# Side-chain changes in a minibinder against a Zhongshania cupin

Target, a cupin domain-containing protein from Zhongshania (possibly a single domain of it): MMTKHQIATECLVLGPDQSATPVSVSPSLYQDLDLRFNDFKQHNLVALHHFDSDWQRWEIHPHGEEMVMLLEGEITVVLETPFGEQCQKLSSAGDYVVIPRNTWHTARTNTLAKVLFITPGEGTQHRAGE

Starting binder, 64 residues: MEEALREAIEALREESGKQPSIDLRVLRIYSDSEDGFIEALSYAVERYPGSEELRRLLAAARRQ

In silico complex, binder last:
Amino acid sequence: MMTKHQIATECLVLGPDQSATPVSVSPSLYQDLDLRFNDFKQHNLVALHHFDSDWQRWEIHPHGEEMVMLLEGEITVVLETPFGEQCQKLSSAGDYVVIPRNTWHTARTNTLAKVLFITPGEGTQHRAGE
Amino acid sequence: MEEALREAIEALREESGKQPSIDLRVLRIYSDSEDGFIEALSYAVERYPGSEELRRLLAAARRQ
């Protein structure tokens, strides 16, 4: 039986066996994800995020590529590369980028943006911004 | 409770990045009761242990 889900209240976990498991957004979400899905080894999280200001942190996902898709508003994705910062502005619904593995990245916006992420969460690290 | 929610939102915005975005949504969803607000805030404090403001707000919420 197929059941309707809503990305605003349920994330979707994509597993290494090609499974797709809805998981409710809850206060313990991040703990539940680690416990249920083997510290997120070889899993991807499909989740909706809202932003209205620049991130103050950078992220890195060492074990996979991340999709970042704009659903509403606008947002600029910024990569740290050996050649400097590379920026890509997402400004139309459906615009997306793929962030290479093991690449520090952040995002910048000054308006409300609704953004869908497919994140390879294993080993994700954060760093303060400059 | 509405003022405490506003303060918690501002404290989470200081932790800016992708992860706080979900924490903000959790707060909005679970803040219709004091127990839900305390639960959501307690997980946020665990996730951001360096935030003095989140700890202060949790302590205040537990006192009422």

The site spans the target's Val25 to Gln31 stretch, the segment from His49 to Arg57, and an acidic patch at Glu59 and Glu66. The binder's helix 2 lies across it, with Lys18 pairing with both glutamates, while helices 1 and 3 flank it.

All structures and binding outcomes are computed, not measured. Each step is compared with the parent, the best design so far.

## Step 1: Glu14 to Arg, Glu15 to Ile

Changing both helix 1 glutamates is predicted to strengthen binding. Before and after, these residues only graze the target's Gln56 or Arg57, so contacts explain little. Removing negative charge near the target's Asp52 and Asp54 may help. Both changes are kept.

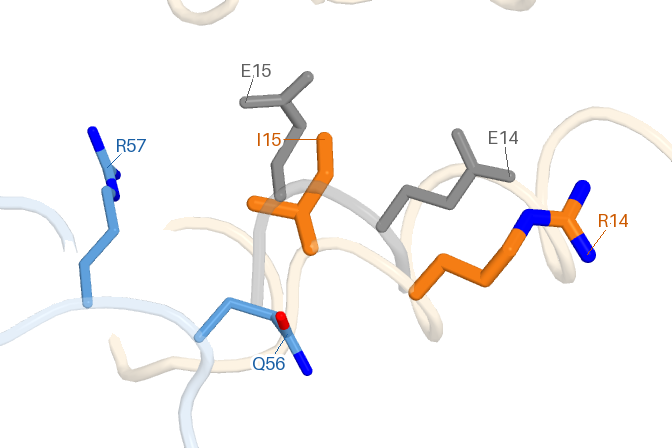
Glu14 to Arg and Glu15 to Ile beside Gln56 and Arg57, with old side chains gray, new ones orange and target residues blue. These views use one predicted model apiece and draw its polar contacts as dashes; some don't hold up in repeat predictions, and the text doesn't count them.

## Step 2: Gln19 to Tyr

Helix 2 is changed by Gln19 to Tyr, and the predicted result is severe impairment. The glutamine rests against the target's Tyr30 and His126, whereas the variant cannot be placed reliably. A rigid ring may be too bulky here.

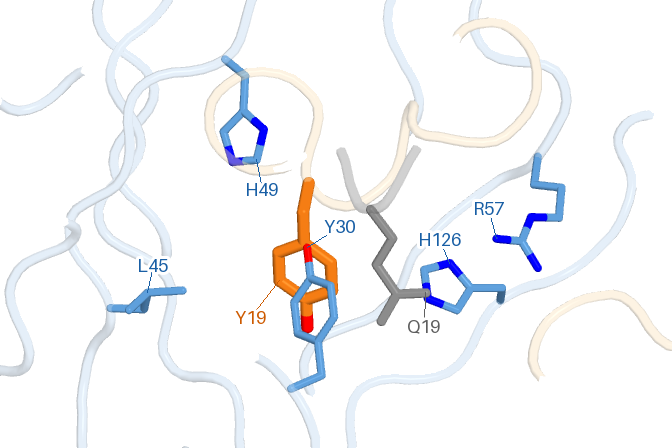
Gln19 to Tyr, overlaid on the parent's pose, near target Tyr30, Arg57 and His126.

## Step 3: Glu39 to Ile, Ala40 to Arg

After these helix 3 changes, modelled binding is much reduced. Glu39 lies against the target's Pro27 and Ala40 brushes it. Arginine might crowd that spot, but the variant's pose is uncertain and neither change is tested alone.

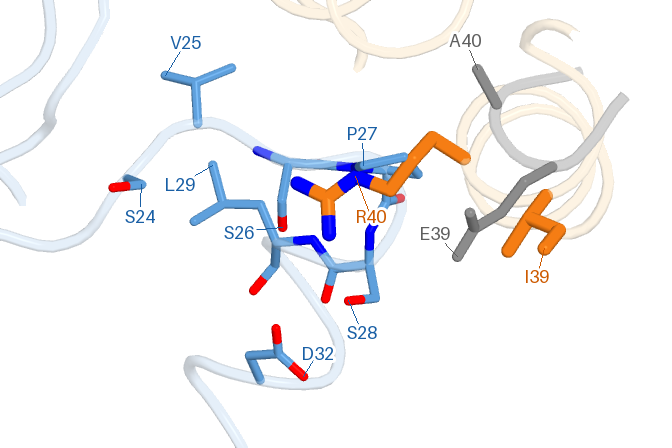
Glu39 to Ile and Ala40 to Arg, overlaid on the parent's pose, around target Pro27.

## Step 4: Arg47 to Asn

Arg47 to Asn, in helix 3, is predicted to weaken binding greatly. The long arginine leans on the target's Tyr30, which asparagine may be too short to reach. No dependable pose emerges.

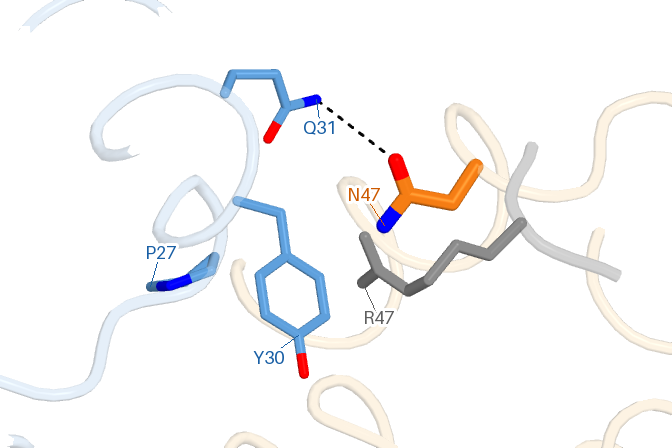
Arg47 to Asn near target Pro27, Tyr30 and Gln31.

## Step 5: Tyr30 to Phe

The binder's Tyr30, in helix 2, becomes Phe, and computed binding is impaired. The tyrosine covers the target's Ser26 and Pro27 and hydrogen-bonds to the backbone of target Val25. Losing the hydroxyl plausibly removes that tether, and the pose becomes uncertain.

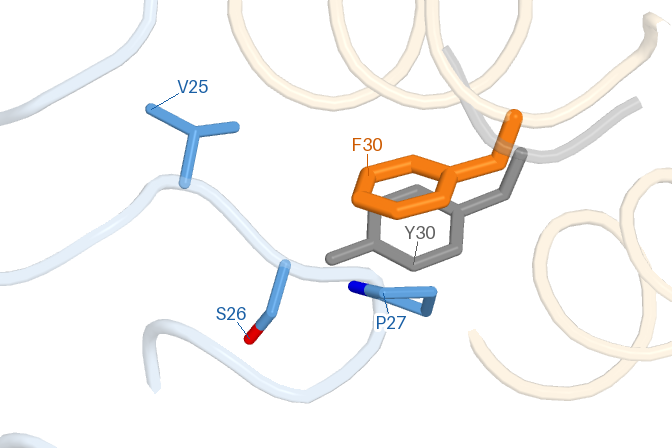
Binder Tyr30 to Phe beside target Val25, Ser26 and Pro27.

## Step 6: Tyr48 to Phe

With Tyr48 to Phe, predicted binding falls sharply, and the complex is poorly defined. This loop tyrosine only skims the target's Arg57, so its contacts do not account for the loss.

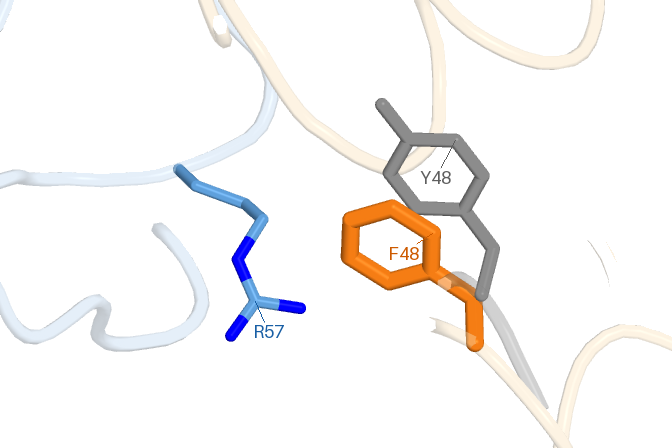
Tyr48 to Phe beside target Arg57.

## Step 7: Gln19 to Glu, Ile29 to Arg

Together, these helix 2 changes greatly weaken modelled binding. They put charges where Gln19 meets the target's Tyr30 and His126 and where Ile29 grazes its Thr9. Without a reliable pose, their effects cannot be separated.

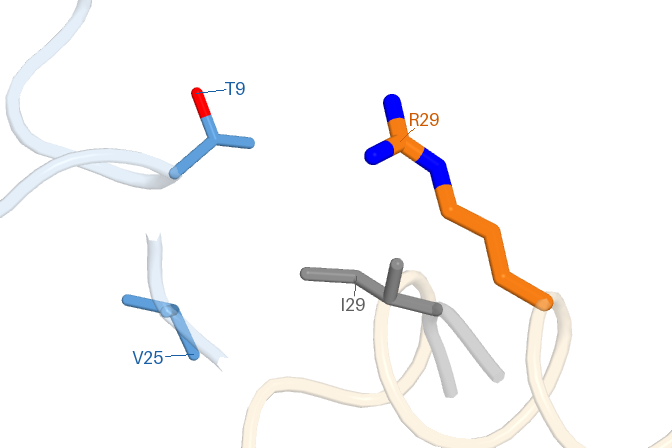
Ile29 to Arg, overlaid on the parent's pose, near target Thr9 and Val25.

## Step 8: Gln19 to Glu, Val26 to Ser

Gln19 to Glu is paired with Val26 to Ser, and severe impairment is predicted. The valine sits against the target's Ser26 and Pro27, where a small polar serine would offer less nonpolar surface. That is only a possible cause, as the variant has no settled placement.

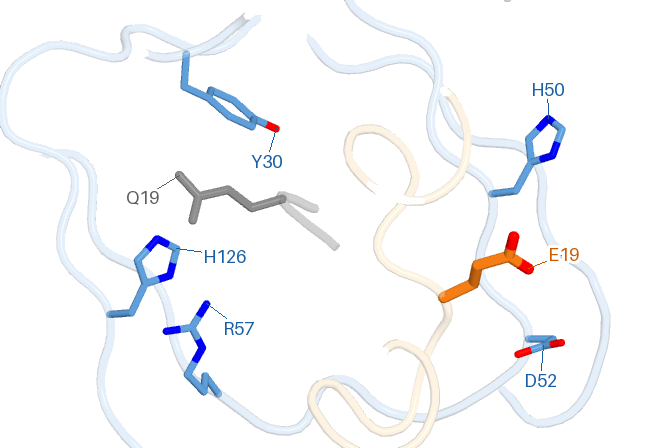
Gln19 to Glu, overlaid on the parent's pose, near target Tyr30, Arg57 and His126.

## Step 9: Gly50 to Glu

After Gly50 to Glu, computed binding is about the same. This loop position, previously without a steady contact, gains a salt bridge to the target's Arg57. Meanwhile the binder's Lys18 loses its hydrogen bond to target His61, perhaps offsetting the gain. The parent is unchanged since step 1.

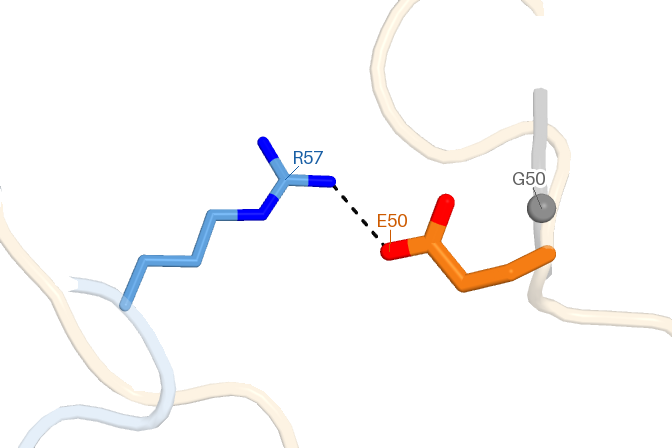
Gly50 to Glu beside target Arg57.

## Step 10: Gln19 to Glu, Ile22 to Met, Ile29 to Arg

These three helix 2 changes are predicted to weaken binding greatly, leaving the pose unresolved. Ile22 fits against the target's Tyr30 and His49. Flexible methionine might fit less well, but the other two changes already fare as poorly in step 7.

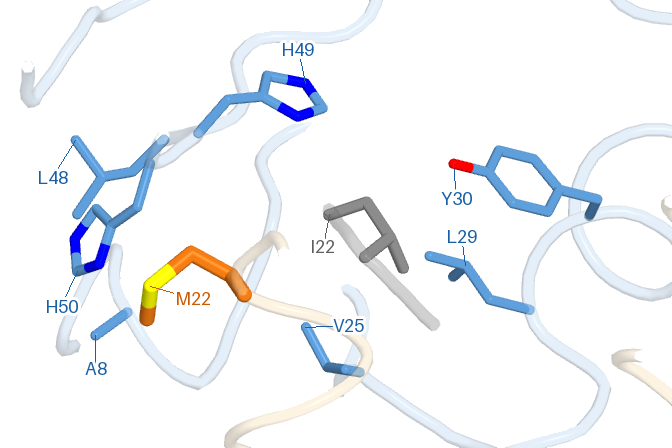
Ile22 to Met, overlaid on the parent's pose, near target Val25, Leu29, Tyr30 and His49.

## Step 11: Ile15 to Gln, Ala40 to Leu, Arg47 to Val

Helices 1 and 3 receive these changes, and modelled binding is severely impaired. Ile15 and Ala40 only brush the target's Gln56 and Pro27. Shortening Arg47 may withdraw its contact with target Tyr30, as suggested in step 4, but no trustworthy pose shows this.

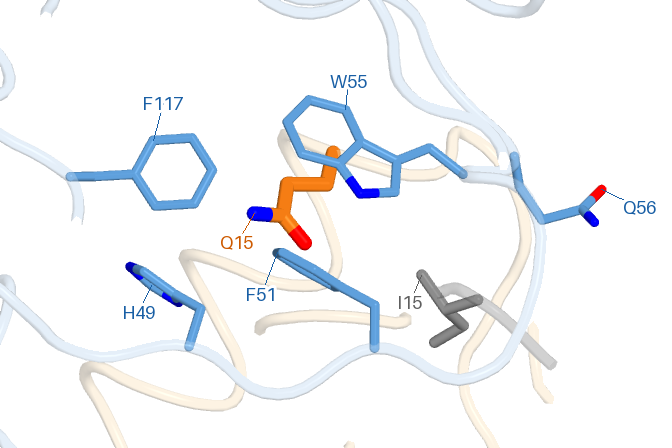
Ile15 to Gln, overlaid on the parent's pose, near target Trp55 and Gln56.

## Step 12: Gln19 to Glu, Tyr48 to Phe

With this pair, predicted binding is reduced. The drop is smaller than for Tyr48 to Phe alone, but the variant's placement is too uncertain to show what replaces the glutamine's contacts with target Tyr30 and His126.

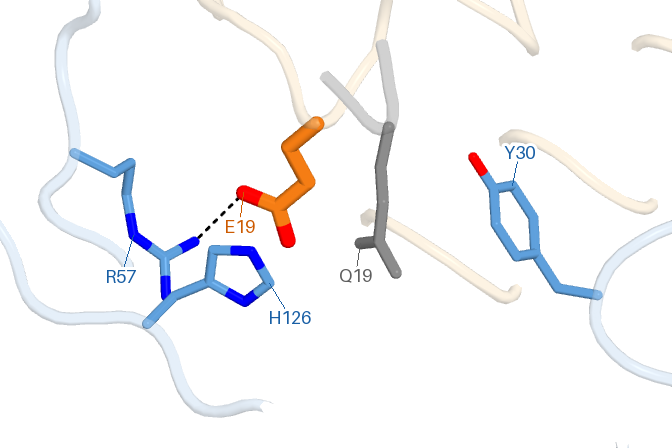
Gln19 to Glu near target Tyr30, Arg57 and His126.

## Step 13: Ser16 to Gly, Gln19 to Glu

Ser16 to Gly with Gln19 to Glu strengthens computed binding. Glu19 still rests on the target's Tyr30, and adds a salt bridge to Arg57 and a hydrogen bond to His126, despite the like charge of nearby Glu59. Gly16 gives up the serine's hydrogen bonds to the target backbone at Ser53, Asp54 and Gln56, and just touches Trp55.

Every earlier Glu19 variant retains Ser16 and fares poorly, so a more flexible loop may let the glutamate settle. Neither change is isolated, and both are kept.

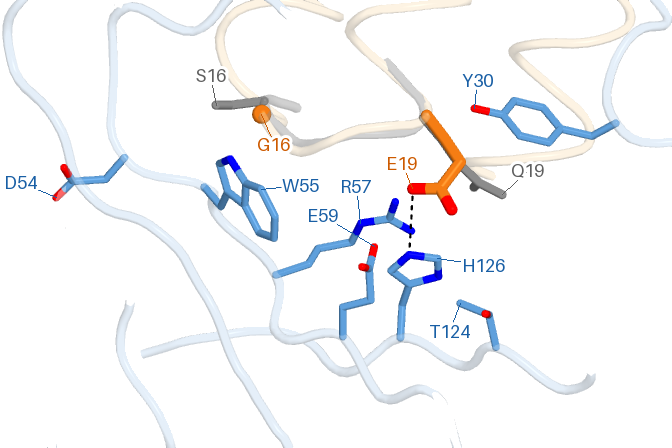
Ser16 to Gly and Gln19 to Glu among target Tyr30, Trp55, Arg57, Glu59 and His126.

## Step 14: Arg14 to Tyr, Ile22 to Glu

The binder takes both changes, with no net effect predicted. Tyr14 lies against the target's Gln56, in place of a backbone hydrogen bond. Glu22 leaves target His49 but meets Val25, Leu29 and Tyr30, presumably through its methylene groups. The binder's Lys18 loses some contacts and gains another, so the exchanges may balance. Neither change is kept.

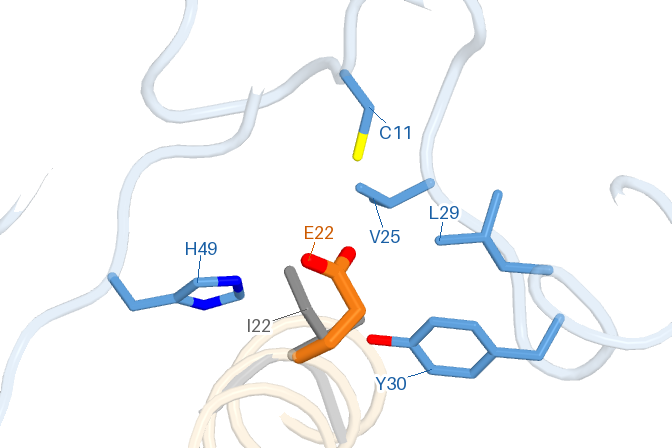
Ile22 to Glu among target Val25, Leu29, Tyr30 and His49.

## Step 15: Arg13 to Tyr, Lys18 to Arg, Arg47 to Leu

After these changes, modelled binding is much reduced and the pose is unreliable. Tyrosine cannot reproduce Arg13's salt bridge to the target's Asp52. Lys18 runs past target His49, Trp55 and Phe117 to reach Glu59, Glu66, His61 and Thr119, a pocket that may not admit arginine's broader tip. Arg47's contact with target Tyr30 is also at stake, so the cause remains open.

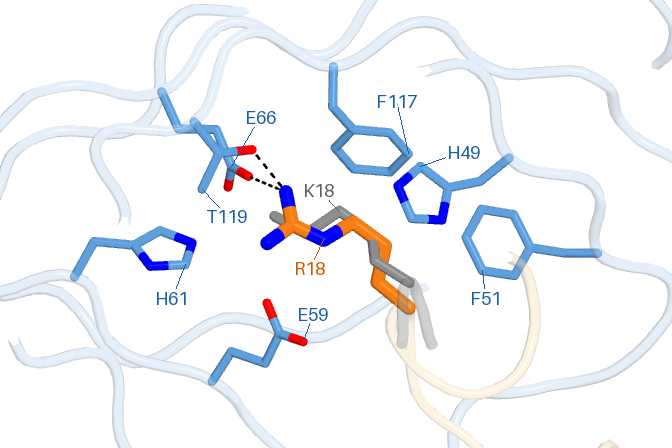
Lys18 to Arg among target His49, Glu59, His61, Glu66, Phe117 and Thr119.

## Step 16: Pro20 to Asn, Tyr30 to Trp, Ala40 to Ser

This trio is predicted to weaken binding greatly. Trp30 still covers the target's Ser26 and Pro27, but Ser40 loosens from Pro27 and Asn20 loses a faint contact with Arg57. The binder's Ser21 also loses its hydrogen bond to the target's His50 backbone. These modest shifts only partly explain the drop.

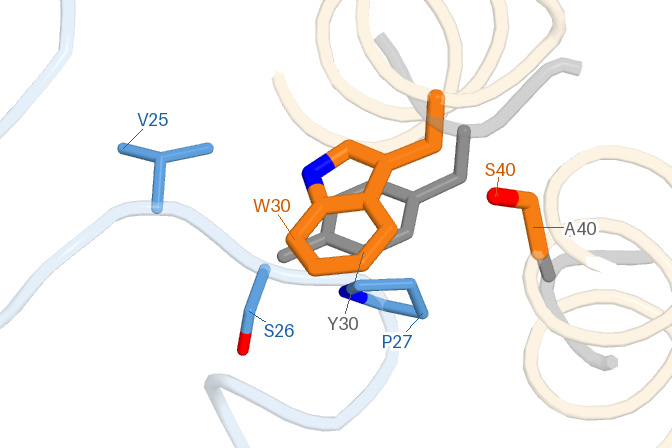
Binder Tyr30 to Trp and Ala40 to Ser near target Val25, Ser26 and Pro27.

## Step 17: Arg25 to Val

Helix 2 is changed by Arg25 to Val, and predicted binding is enhanced. The arginine's hydrogen bonds to the target backbone at Ala8 and Leu48 disappear. The new valine meets the target's own Val25, as does the binder's Ile22. A compact nonpolar contact apparently serves better than a long, charged side chain. The change is kept.

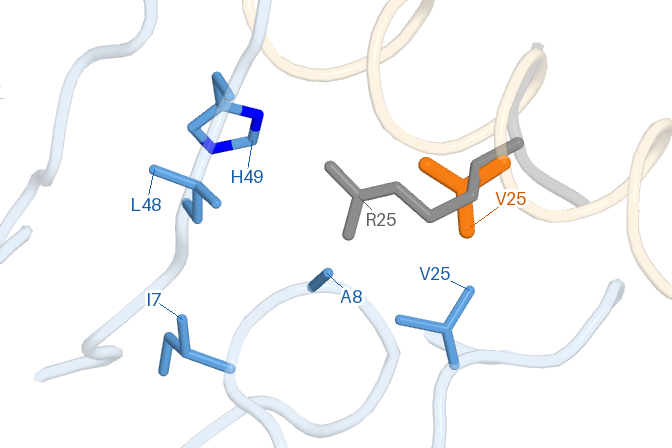
Arg25 to Val near target Ala8, Val25 and Leu48.

## Step 18: Pro20 to Ala, Ile29 to Arg, Tyr48 to Phe

With these changes, computed binding improves. Arg29 preserves the isoleucine's contact with target Thr9 and adds hydrogen bonds to Ser24 and the backbones of Thr9 and Val25. Phe48 lies against target Arg57 as the tyrosine does, and Ala20 makes no steady contact. The binder's Arg47 leaves target Tyr30.

Arg29 and Phe48 both appear in earlier, poorer variants, so context seems to matter. Removing Arg25, one helical turn away, may have made room for Arg29. All three changes are kept.

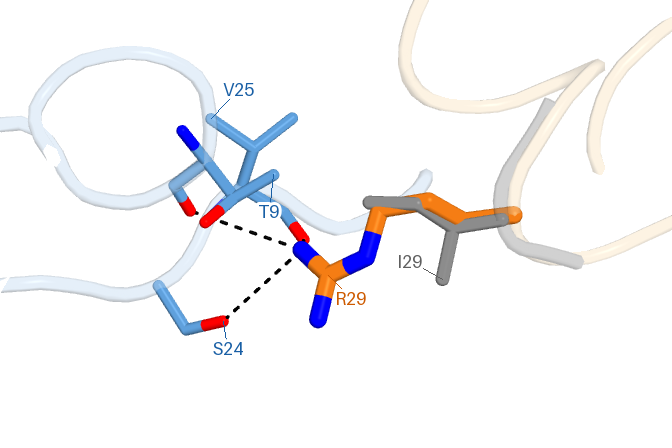
Ile29 to Arg beside target Thr9, Ser24 and Val25.

## Step 19: Arg14 to Ile, Leu24 to Ile, Glu53 to Thr

These changes, in helices 1, 2 and 4, strengthen predicted binding. Position 14 retains its backbone hydrogen bond to the target's Gln56, and the other two have no lasting target contact before or after. The interface offers no explanation for the gain. All three are kept.

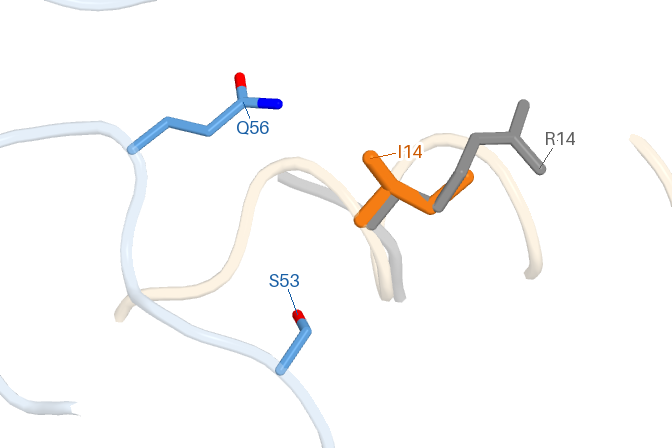
Arg14 to Ile near target Ser53 and Gln56.

## The resulting design

The best design combines steps 1, 13, 17, 18 and 19. Its interface is confidently modelled, and it is predicted to bind far better than the start.

Final binder: MEEALREAIEALRIIGGKEASIDIVVLRRYSDSEDGFIEALSYAVERFPGSETLRRLLAAARRQ

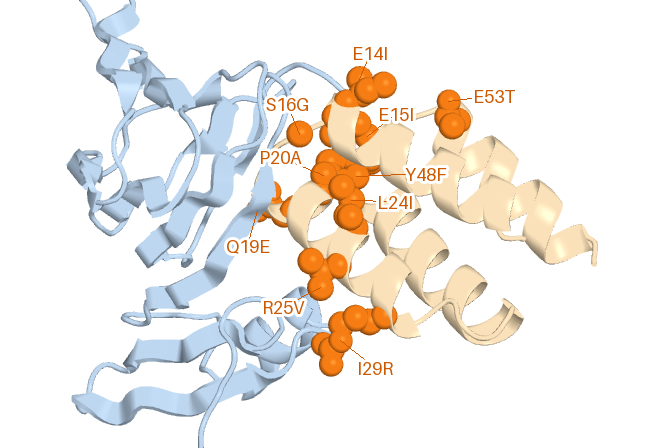
The final complex, with the target pale blue, the binder pale orange and side chains that differ from the start as orange spheres.

## What the predictions favor

The predictions favor a helix anchored by Lys18 in the target's Glu59 and Glu66 pocket, with Arg13 pairing with target Asp52, although neither is varied alone. Glu19, accompanied by Gly16, suits the target's Arg57 and His126, and Ser21 bonds to its His49 and His50.

Along the target's Val25 to Tyr30 stretch, they favor compact nonpolar side chains at binder positions 22, 25 and 26, though Glu22 is tolerated in one combination. The binder's Tyr30, Glu39 and Tyr43 surround target Pro27. With valine at binder position 25, Arg29 can reach backbone groups near target Thr9.

They disfavor tyrosine at binder position 19, phenylalanine at 30 and, at least in the early parent, asparagine at 47. Every variant replacing Ala40 also fares poorly, always alongside other changes. Added polar contacts do not guarantee better predicted binding, and a change disfavored in one parent can belong to an improvement in another.